The target is a bacterial DUF3788 domain-containing protein: MNWSEAFNANRQPSDDDIKAFIGQGKLLWSELFSYIDAAYQVKPKLAFSQCSAQPGWNVKYQKSGKSLCTLYPMEGFFIALVVVGAKEEETVEMALGTFTSYVQSLYRKTSFSCGGRWLMIEVREQPVLNDVKSLIAIRVRPKRLDVPQ

The starting design is a 93-residue minibinder: MKKLKLRITEAEFDDERFTVYRAEAEDDNGKFNPLNIVRRKDTGELYIIRVDPNGYIDMFKAKLKDDGTLELKDEDGTIYEFEVADEALRELR

Structure prediction before any mutation:
């Protein structure tokens, strides 16, 4: 049963429901939530999408009117949608060699449209999650977490 | 002023706008940590880019001095100098 069938518009999932569906990806999911809470001090909002490409409940994070990311639960992993706008483009391209080869390739094949590059990042492993954090940080400056860098 | 050892491990990326070198810099414990050096082809300017485990990206303009050291100043005004191995100098000059 896919995500939007398990939790239709009239059946909003709990945090535990999301983690149960994601399964082995839940530790990376939880880490991202903890990071955003600590670095940005914002709460997520759930929304149901009728979009055929990514139907069902997703998790949105925003700060000061800007999207930090949109998260889509998948079986075994999750997708993080992060936008690289015109203001972020040069910084991301200069830093591109710091990202995983997966994110580098995704960036290069994603065209600029509708105000940015809309990166649908499949988060299956820690290095990719680190790239998601970096991309969010380029778009919206985080609070430093008082940890040696 | 802090003086750190730096080595370039490989050229990572090269296109019409940028050349990116994967590098490593020694920390206070003698452990080498990854960073990138980026050359802007239109200006010849060098940047040092450091990514930490929490995803923060620091990007500092750097200057290759005539003596072969790579120098930057962080946001607190601390000056870092990187001793660059001779083979790496040929890549950066």
């Amino acid at each position: 049963m896919n995500w939007s069938e398990a939790f239709n518009a009239n059946r909003q999932p709990s945090d535990d429901d999301i983690k149960a569906f994601i399964g082995q990806g839940k530790l990376l999911w939880s880490e991202l939530f903890s990071y955003i809470d600590a670095a940005y001090q914002v709460k997520p909002k759930l929304a149901f999408s009728q979009c055929s490409a990514q139907p069902g409940w997703n998790v949105k994070y925003q700060k000061s009117g800007k999207s930090l990311c949109t998260l889509y639960p998948m079986e075994g992993f999750f997708i993080a949608l992060v936008v690289v706008g015109a203001k972020e483009e040069e910084t991301v391209e200069m830093a591109l060699g710091t990202f995983t080869s997966y994110v580098q390739s995704l960036y290069r094949k994603t065209s600029f449209s509708c105000g940015g590059r809309w990166l649908m990042i499949e988060v299956r492993e820690q290095p990719v999650l680190n790239d998601v954090k970096s991309l969010i940080a380029i778009r919206v400056r985080p609070k430093r977490l008082d940890v040696p860098q | 002023m802090k003086k750190l050892k730096l080595r370039i491990t490989e050229a990572e990326f090269d296109d019409e706008r940028f050349t990116v070198y994967r590098a490593e810099a020694e920390d206070d414990n003698g452990k080498f940590n990854p960073l990138n050096i980026v050359r802007r082809k239109d200006t010849g300017e060098l940047y040092i880019i450091r990514v930490d485990p929490n995803g923060y990206i620091d990007m500092f303009k750097a200057k290759l001095k005539d003596d072969g050291t790579l120098e930057l100043k962080d946001e607190d005004g601390t000056i870092y100098e990187f001793e660059v191995a001779d083979e790496a100098l040929r890549e950066l000059r």

The site on the target comprises helical stretches around Glu90 to Thr98 and Asn130 to Ile138, nearby Tyr35, Phe99, Gln104 and Arg108, and a loop from Arg141 to Leu145. The binder meets it mainly with its strands. Every structure and binding effect here is computed, not measured.

If we swap in R40L/I57R, does the binder hold the target any differently?

Result: Not really; predicted binding matches the start. Leu40 gives up the salt bridge to target Glu90. Arg57 trades greasy contact with target Phe99 and Ile138 for hydrogen bonds to Thr98 and Ser134 and a salt bridge to Asp131. Gains and losses may cancel.

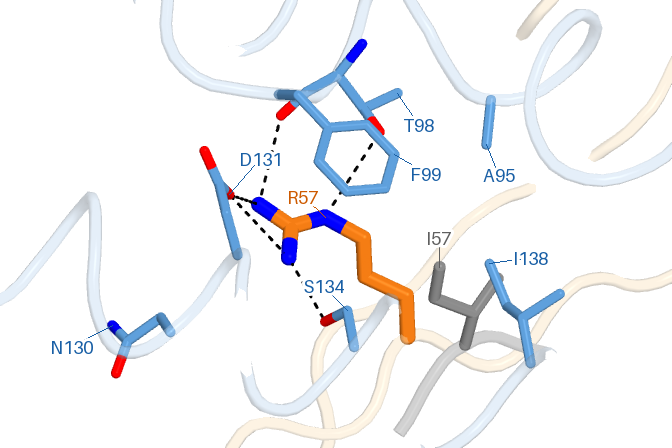
I57R, with the old side chain gray, the new one orange, and target residues, including Phe99, Asp131 and Ser134, blue. Each close-up shows one of several predicted models, with close polar atoms joined by dashes; the discussion ignores those that don't recur across predictions.

True or false: compared with the starting design, R17K/N54D changes binding very little.

Result: False; predicted binding deteriorates. In the binder's loops, Arg17 pairs with target Glu93 and Asn54 grazes Lys133 and Leu145. The mutant has no reliable pose, so contacts cannot tell us why.

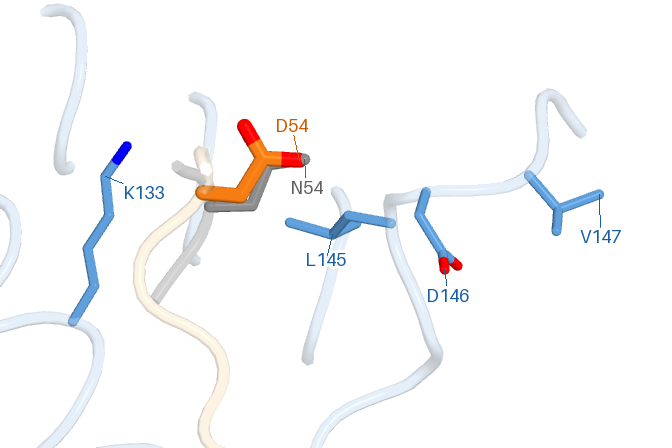
N54D beside target Lys133, Leu145 and Asp146.

How does binding shift, if at all, with R22L/R40G?

Result: It is predicted to shift downward. The replacements remove arginines that bond to the target's Gly97 backbone and Glu90. Glycine may also loosen the strand, but the mutant's placement is too uncertain to say.

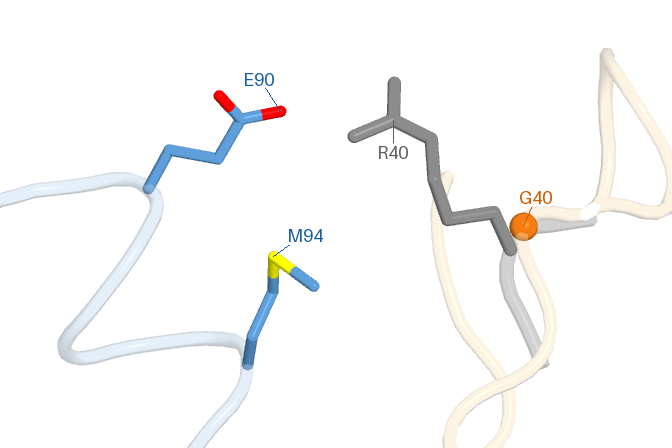
R40G near target Glu90 and Met94.

Does F13Q/N54Q alter the binder's hold?

Result: Not really; the prediction is as before. Gln13 loses phenylalanine's contact with target Arg108, while Gln54 still only brushes the surface. That phenylalanine seems to contribute little at this stage.

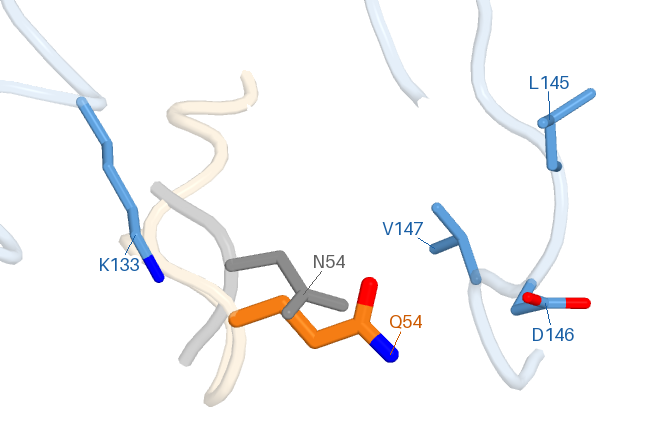
N54Q beside target Lys133, Leu145 and Asp146.

True or false: E12L/G55R makes little difference.

Result: False; predicted binding improves. On the first strand, Leu12 rests against target Gly97, which glutamate only skimmed. On the fifth, Arg55 keeps glycine's backbone hydrogen bond to target Ser134 and lays its long side chain along Tyr35, Asn130 and Lys133. Both plausibly bury more surface, and we carry both forward.

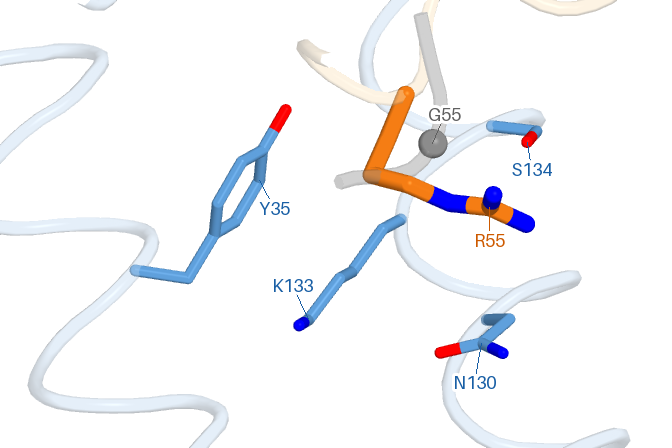
G55R with target Tyr35, Asn130, Lys133 and Ser134.

Which way, if any, does V38T/I57S move binding?

Result: Downward, by prediction. Thr38 keeps valine's contact with target Met94 and adds a hydrogen bond to its backbone. Ser57, however, loses isoleucine's packing against target Ala95, Phe99 and Ile138. Unlike arginine earlier, serine makes no substitute contacts, which may explain the drop.

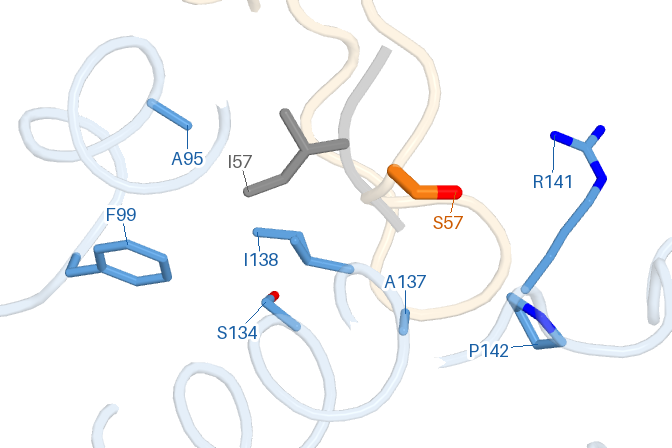
I57S facing target Ala95, Phe99 and Ile138.

If we swap in R17K/R55K, does the grip change?

Result: Yes, the predicted grip is far weaker. Both positions stay positive but lose arginine's broad, flat tip, which meets target Glu93 from position 17 and the Asn130 region from 55. No dependable pose emerges to apportion the blame.

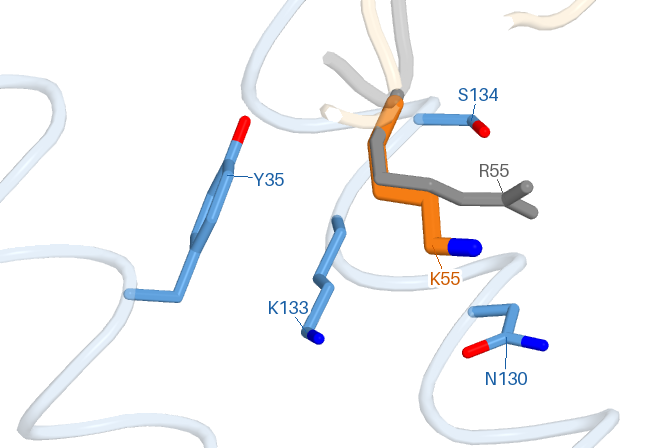
R55K near target Tyr35, Asn130, Lys133 and Ser134.

True or false: against the best design so far, L12F/F13Y changes little.

Result: False; modelled binding improves. The binder settles differently, with Phe12 reaching target Thr98 as well as Gly97. Position 13 moves from target Leu96 to Gly97, and its new tyrosine hydrogen-bonds to Arg108. Flat rings probably suit the backbone that glycine leaves exposed. Both replacements stay.

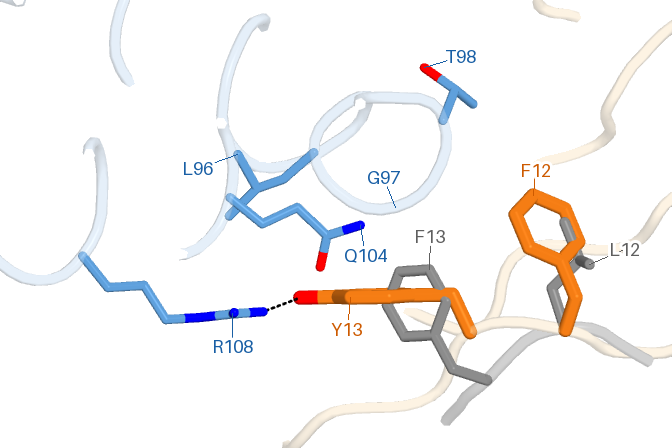
L12F/F13Y with target Gly97, Thr98 and Arg108, the old binder overlaid on the new pose.

What shift, if any, comes with R55K/Y56F?

Result: Essentially none is predicted. Lys55 lets go of target Asn130 and Lys133. Phe56 loses tyrosine's contact with target Tyr35 and hydrogen bond to Arg144, but keeps Pro142 and adds Ala137. Lysine at 55 is thus tolerable in this setting. We keep the previous design.

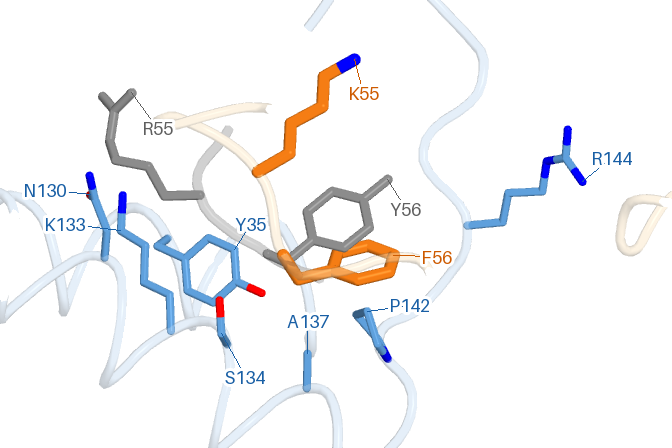
R55K/Y56F with target Lys133, Ala137, Pro142 and Arg144.

Does the binder hold on any differently with F18R/R55W?

Result: Yes, it is expected to hold less well. Arg18 still lies against target Glu93 and Met94 and adds a salt bridge to Glu93. Trp55 keeps target Asn130 and Lys133 and reaches Tyr35 and Ser134. These contacts do not explain a decline, though binder Tyr13 loses touch with target Gly97 and Arg108.

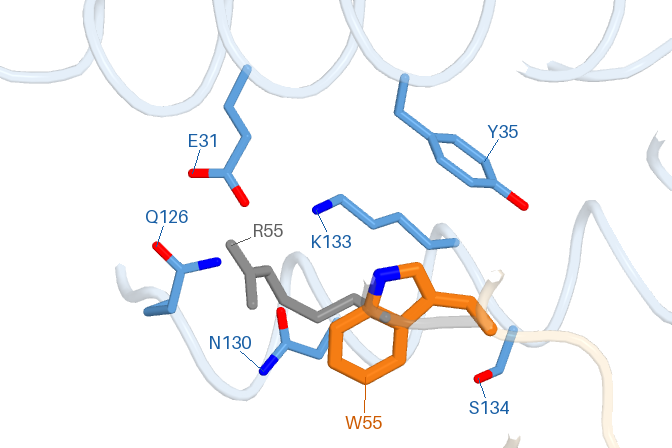
R55W with target Tyr35, Asn130, Lys133 and Ser134.

True or false: R17F/D74G leaves binding much as it is.

Result: False; computed binding worsens. Position 74 has no lasting target contact either way. Phe17 cannot replace arginine's salt bridge to target Glu93, a likely cost, and binder Glu75 also parts from target Arg144.

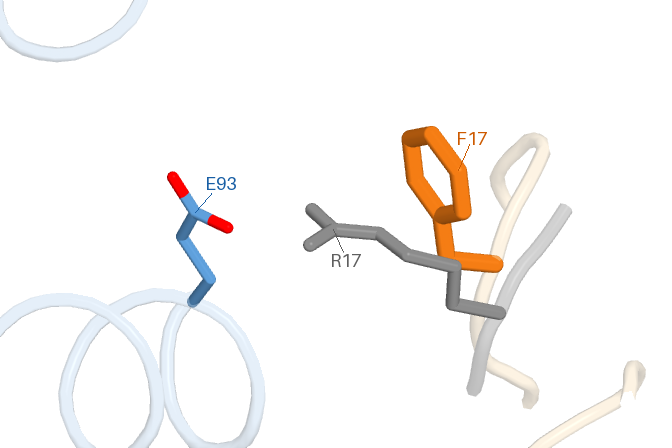
R17F near target Glu93.

How does binding respond to F18N/N33G?

Result: It is predicted to fall sharply. Small, polar Asn18 scarcely reaches target Glu93 and Met94, where the ring sat snugly. Gly33 loses a faint contact with target Gln149, and the binder shifts. The missing ring is the likelier cause.

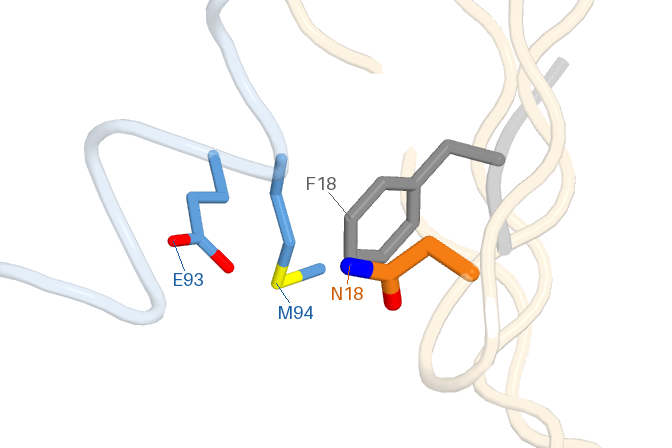
F18N beside target Glu93 and Met94.

If we swap in Y13F/R50N, is the hold any different?

Result: Yes, the modelled hold weakens. Phe13 still covers target Gly97 but lacks the hydroxyl to bond with Arg108. Asn50 removes a positive charge near target Arg144, which ought to help, so suspicion falls on the hydroxyl.

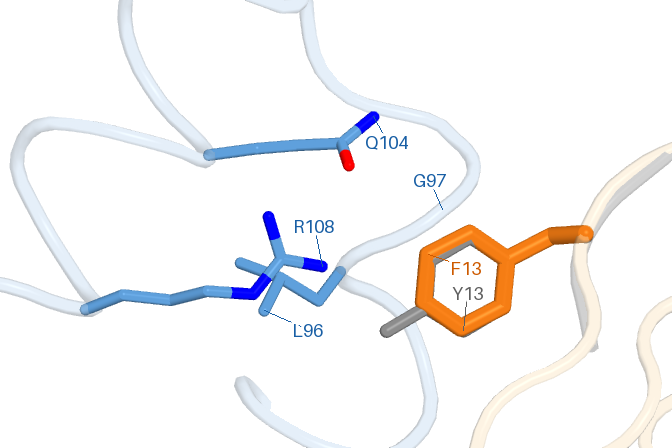
Y13F with target Leu96, Gly97, Gln104 and Arg108.

True or false: Y13F/D76E has hardly any effect.

Result: False; predicted binding deteriorates. Loop position 76 makes no regular target contact before or after, while the hydrogen bond to target Arg108 vanishes again. The repeat with a different partner strengthens the case for tyrosine.

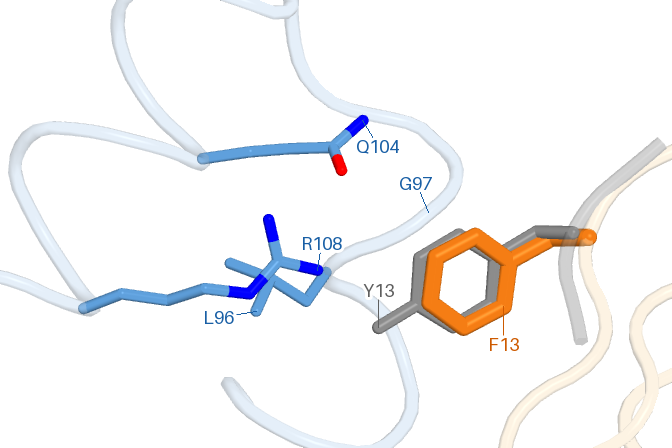
Y13F near target Gly97 and Arg108.

Where does V20T/E75S take binding, if anywhere?

Result: Upward, by prediction. Thr20, like valine, only grazes target Met94, and Ser75 forfeits the salt bridge to target Arg144. Neither explains the gain directly. Elsewhere, binder Tyr13 now nestles against target Leu96, Gln104 and Arg108, and binder Arg50 no longer crowds Arg144, so the benefit may be indirect. We keep both replacements.

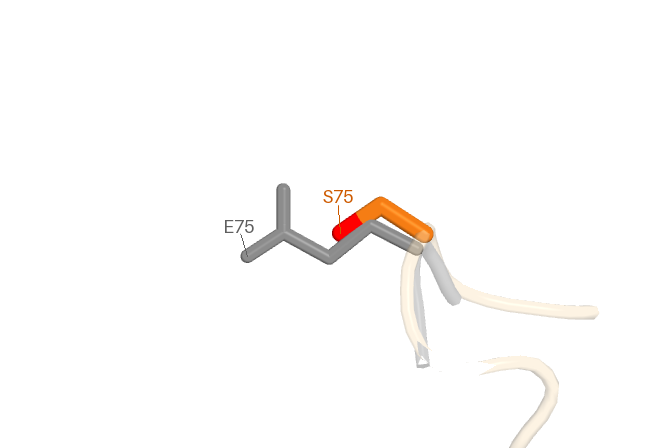
E75S, with the old binder overlaid on the new pose and no target residue near enough to draw.

Does R17K/Y56P change the grip?

Result: Yes, the predicted grip loosens. Arg17 bridges target Glu90 and Glu93, whereas lysine reaches only Glu93. Pro56 keeps target Pro142 but loses Arg141, and proline fits strands poorly. The binder shifts and its Asp52 leaves target Arg144. Either replacement could be responsible.

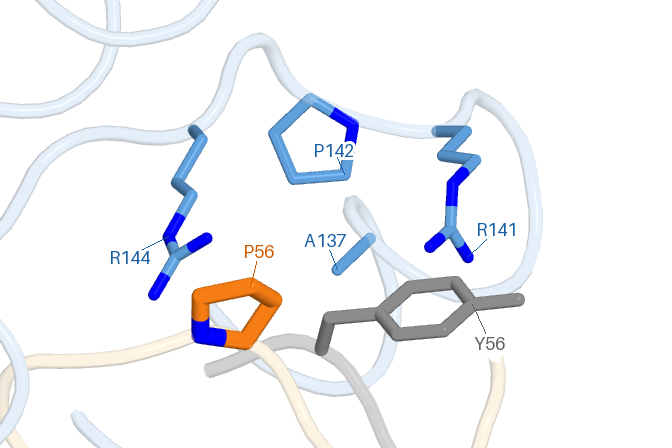
Y56P with target Ala137, Arg141, Pro142 and Arg144.

The best design overall carries E12F/F13Y/V20T/G55R/E75S, has a confidently modelled interface, and is predicted to bind far better than the start: MKKLKLRITEAFYDDERFTTYRAEAEDDNGKFNPLNIVRRKDTGELYIIRVDPNRYIDMFKAKLKDDGTLELKDSDGTIYEFEVADEALRELR

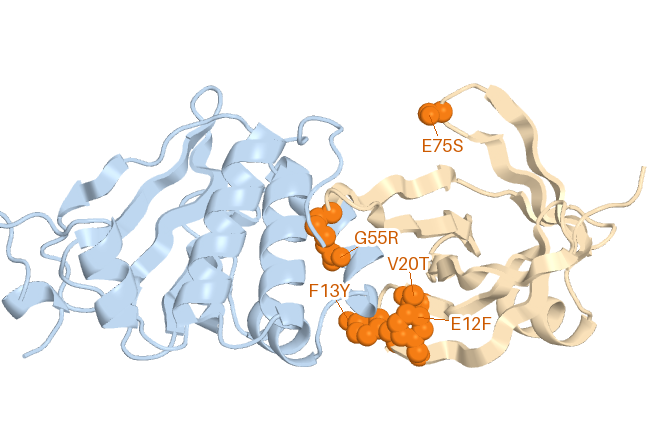
The final complex, target pale blue and binder pale orange, with side chains that differ from the start as orange spheres.

What does this target want? Replacements come in pairs, so individual roles are inferred. The predictions favor a hydrophobic center, with binder Phe18, Tyr47, Ile49, Ile57 and Met59 covering target Met94, Ala95, Phe99 and Ile138. They favor rings at binder positions 12 and 13 over target Gly97, particularly a tyrosine that can bond to Arg108. Binder Arg55 lies along the target's Asn130 helix, though lysine can pass, and a ring at 56 suits target Pro142.

Around this center, the favored design matches charges: binder Arg17 and Arg40 face target Glu90 and Glu93, while binder Asp52 and Asp58 face target Arg144. Position 17 looks the most sensitive, since every mutant replacing its arginine is predicted to bind worse. The predictions also argue against small polar residues at 18 or 57, proline at 56, and removing the hydroxyl of Tyr13.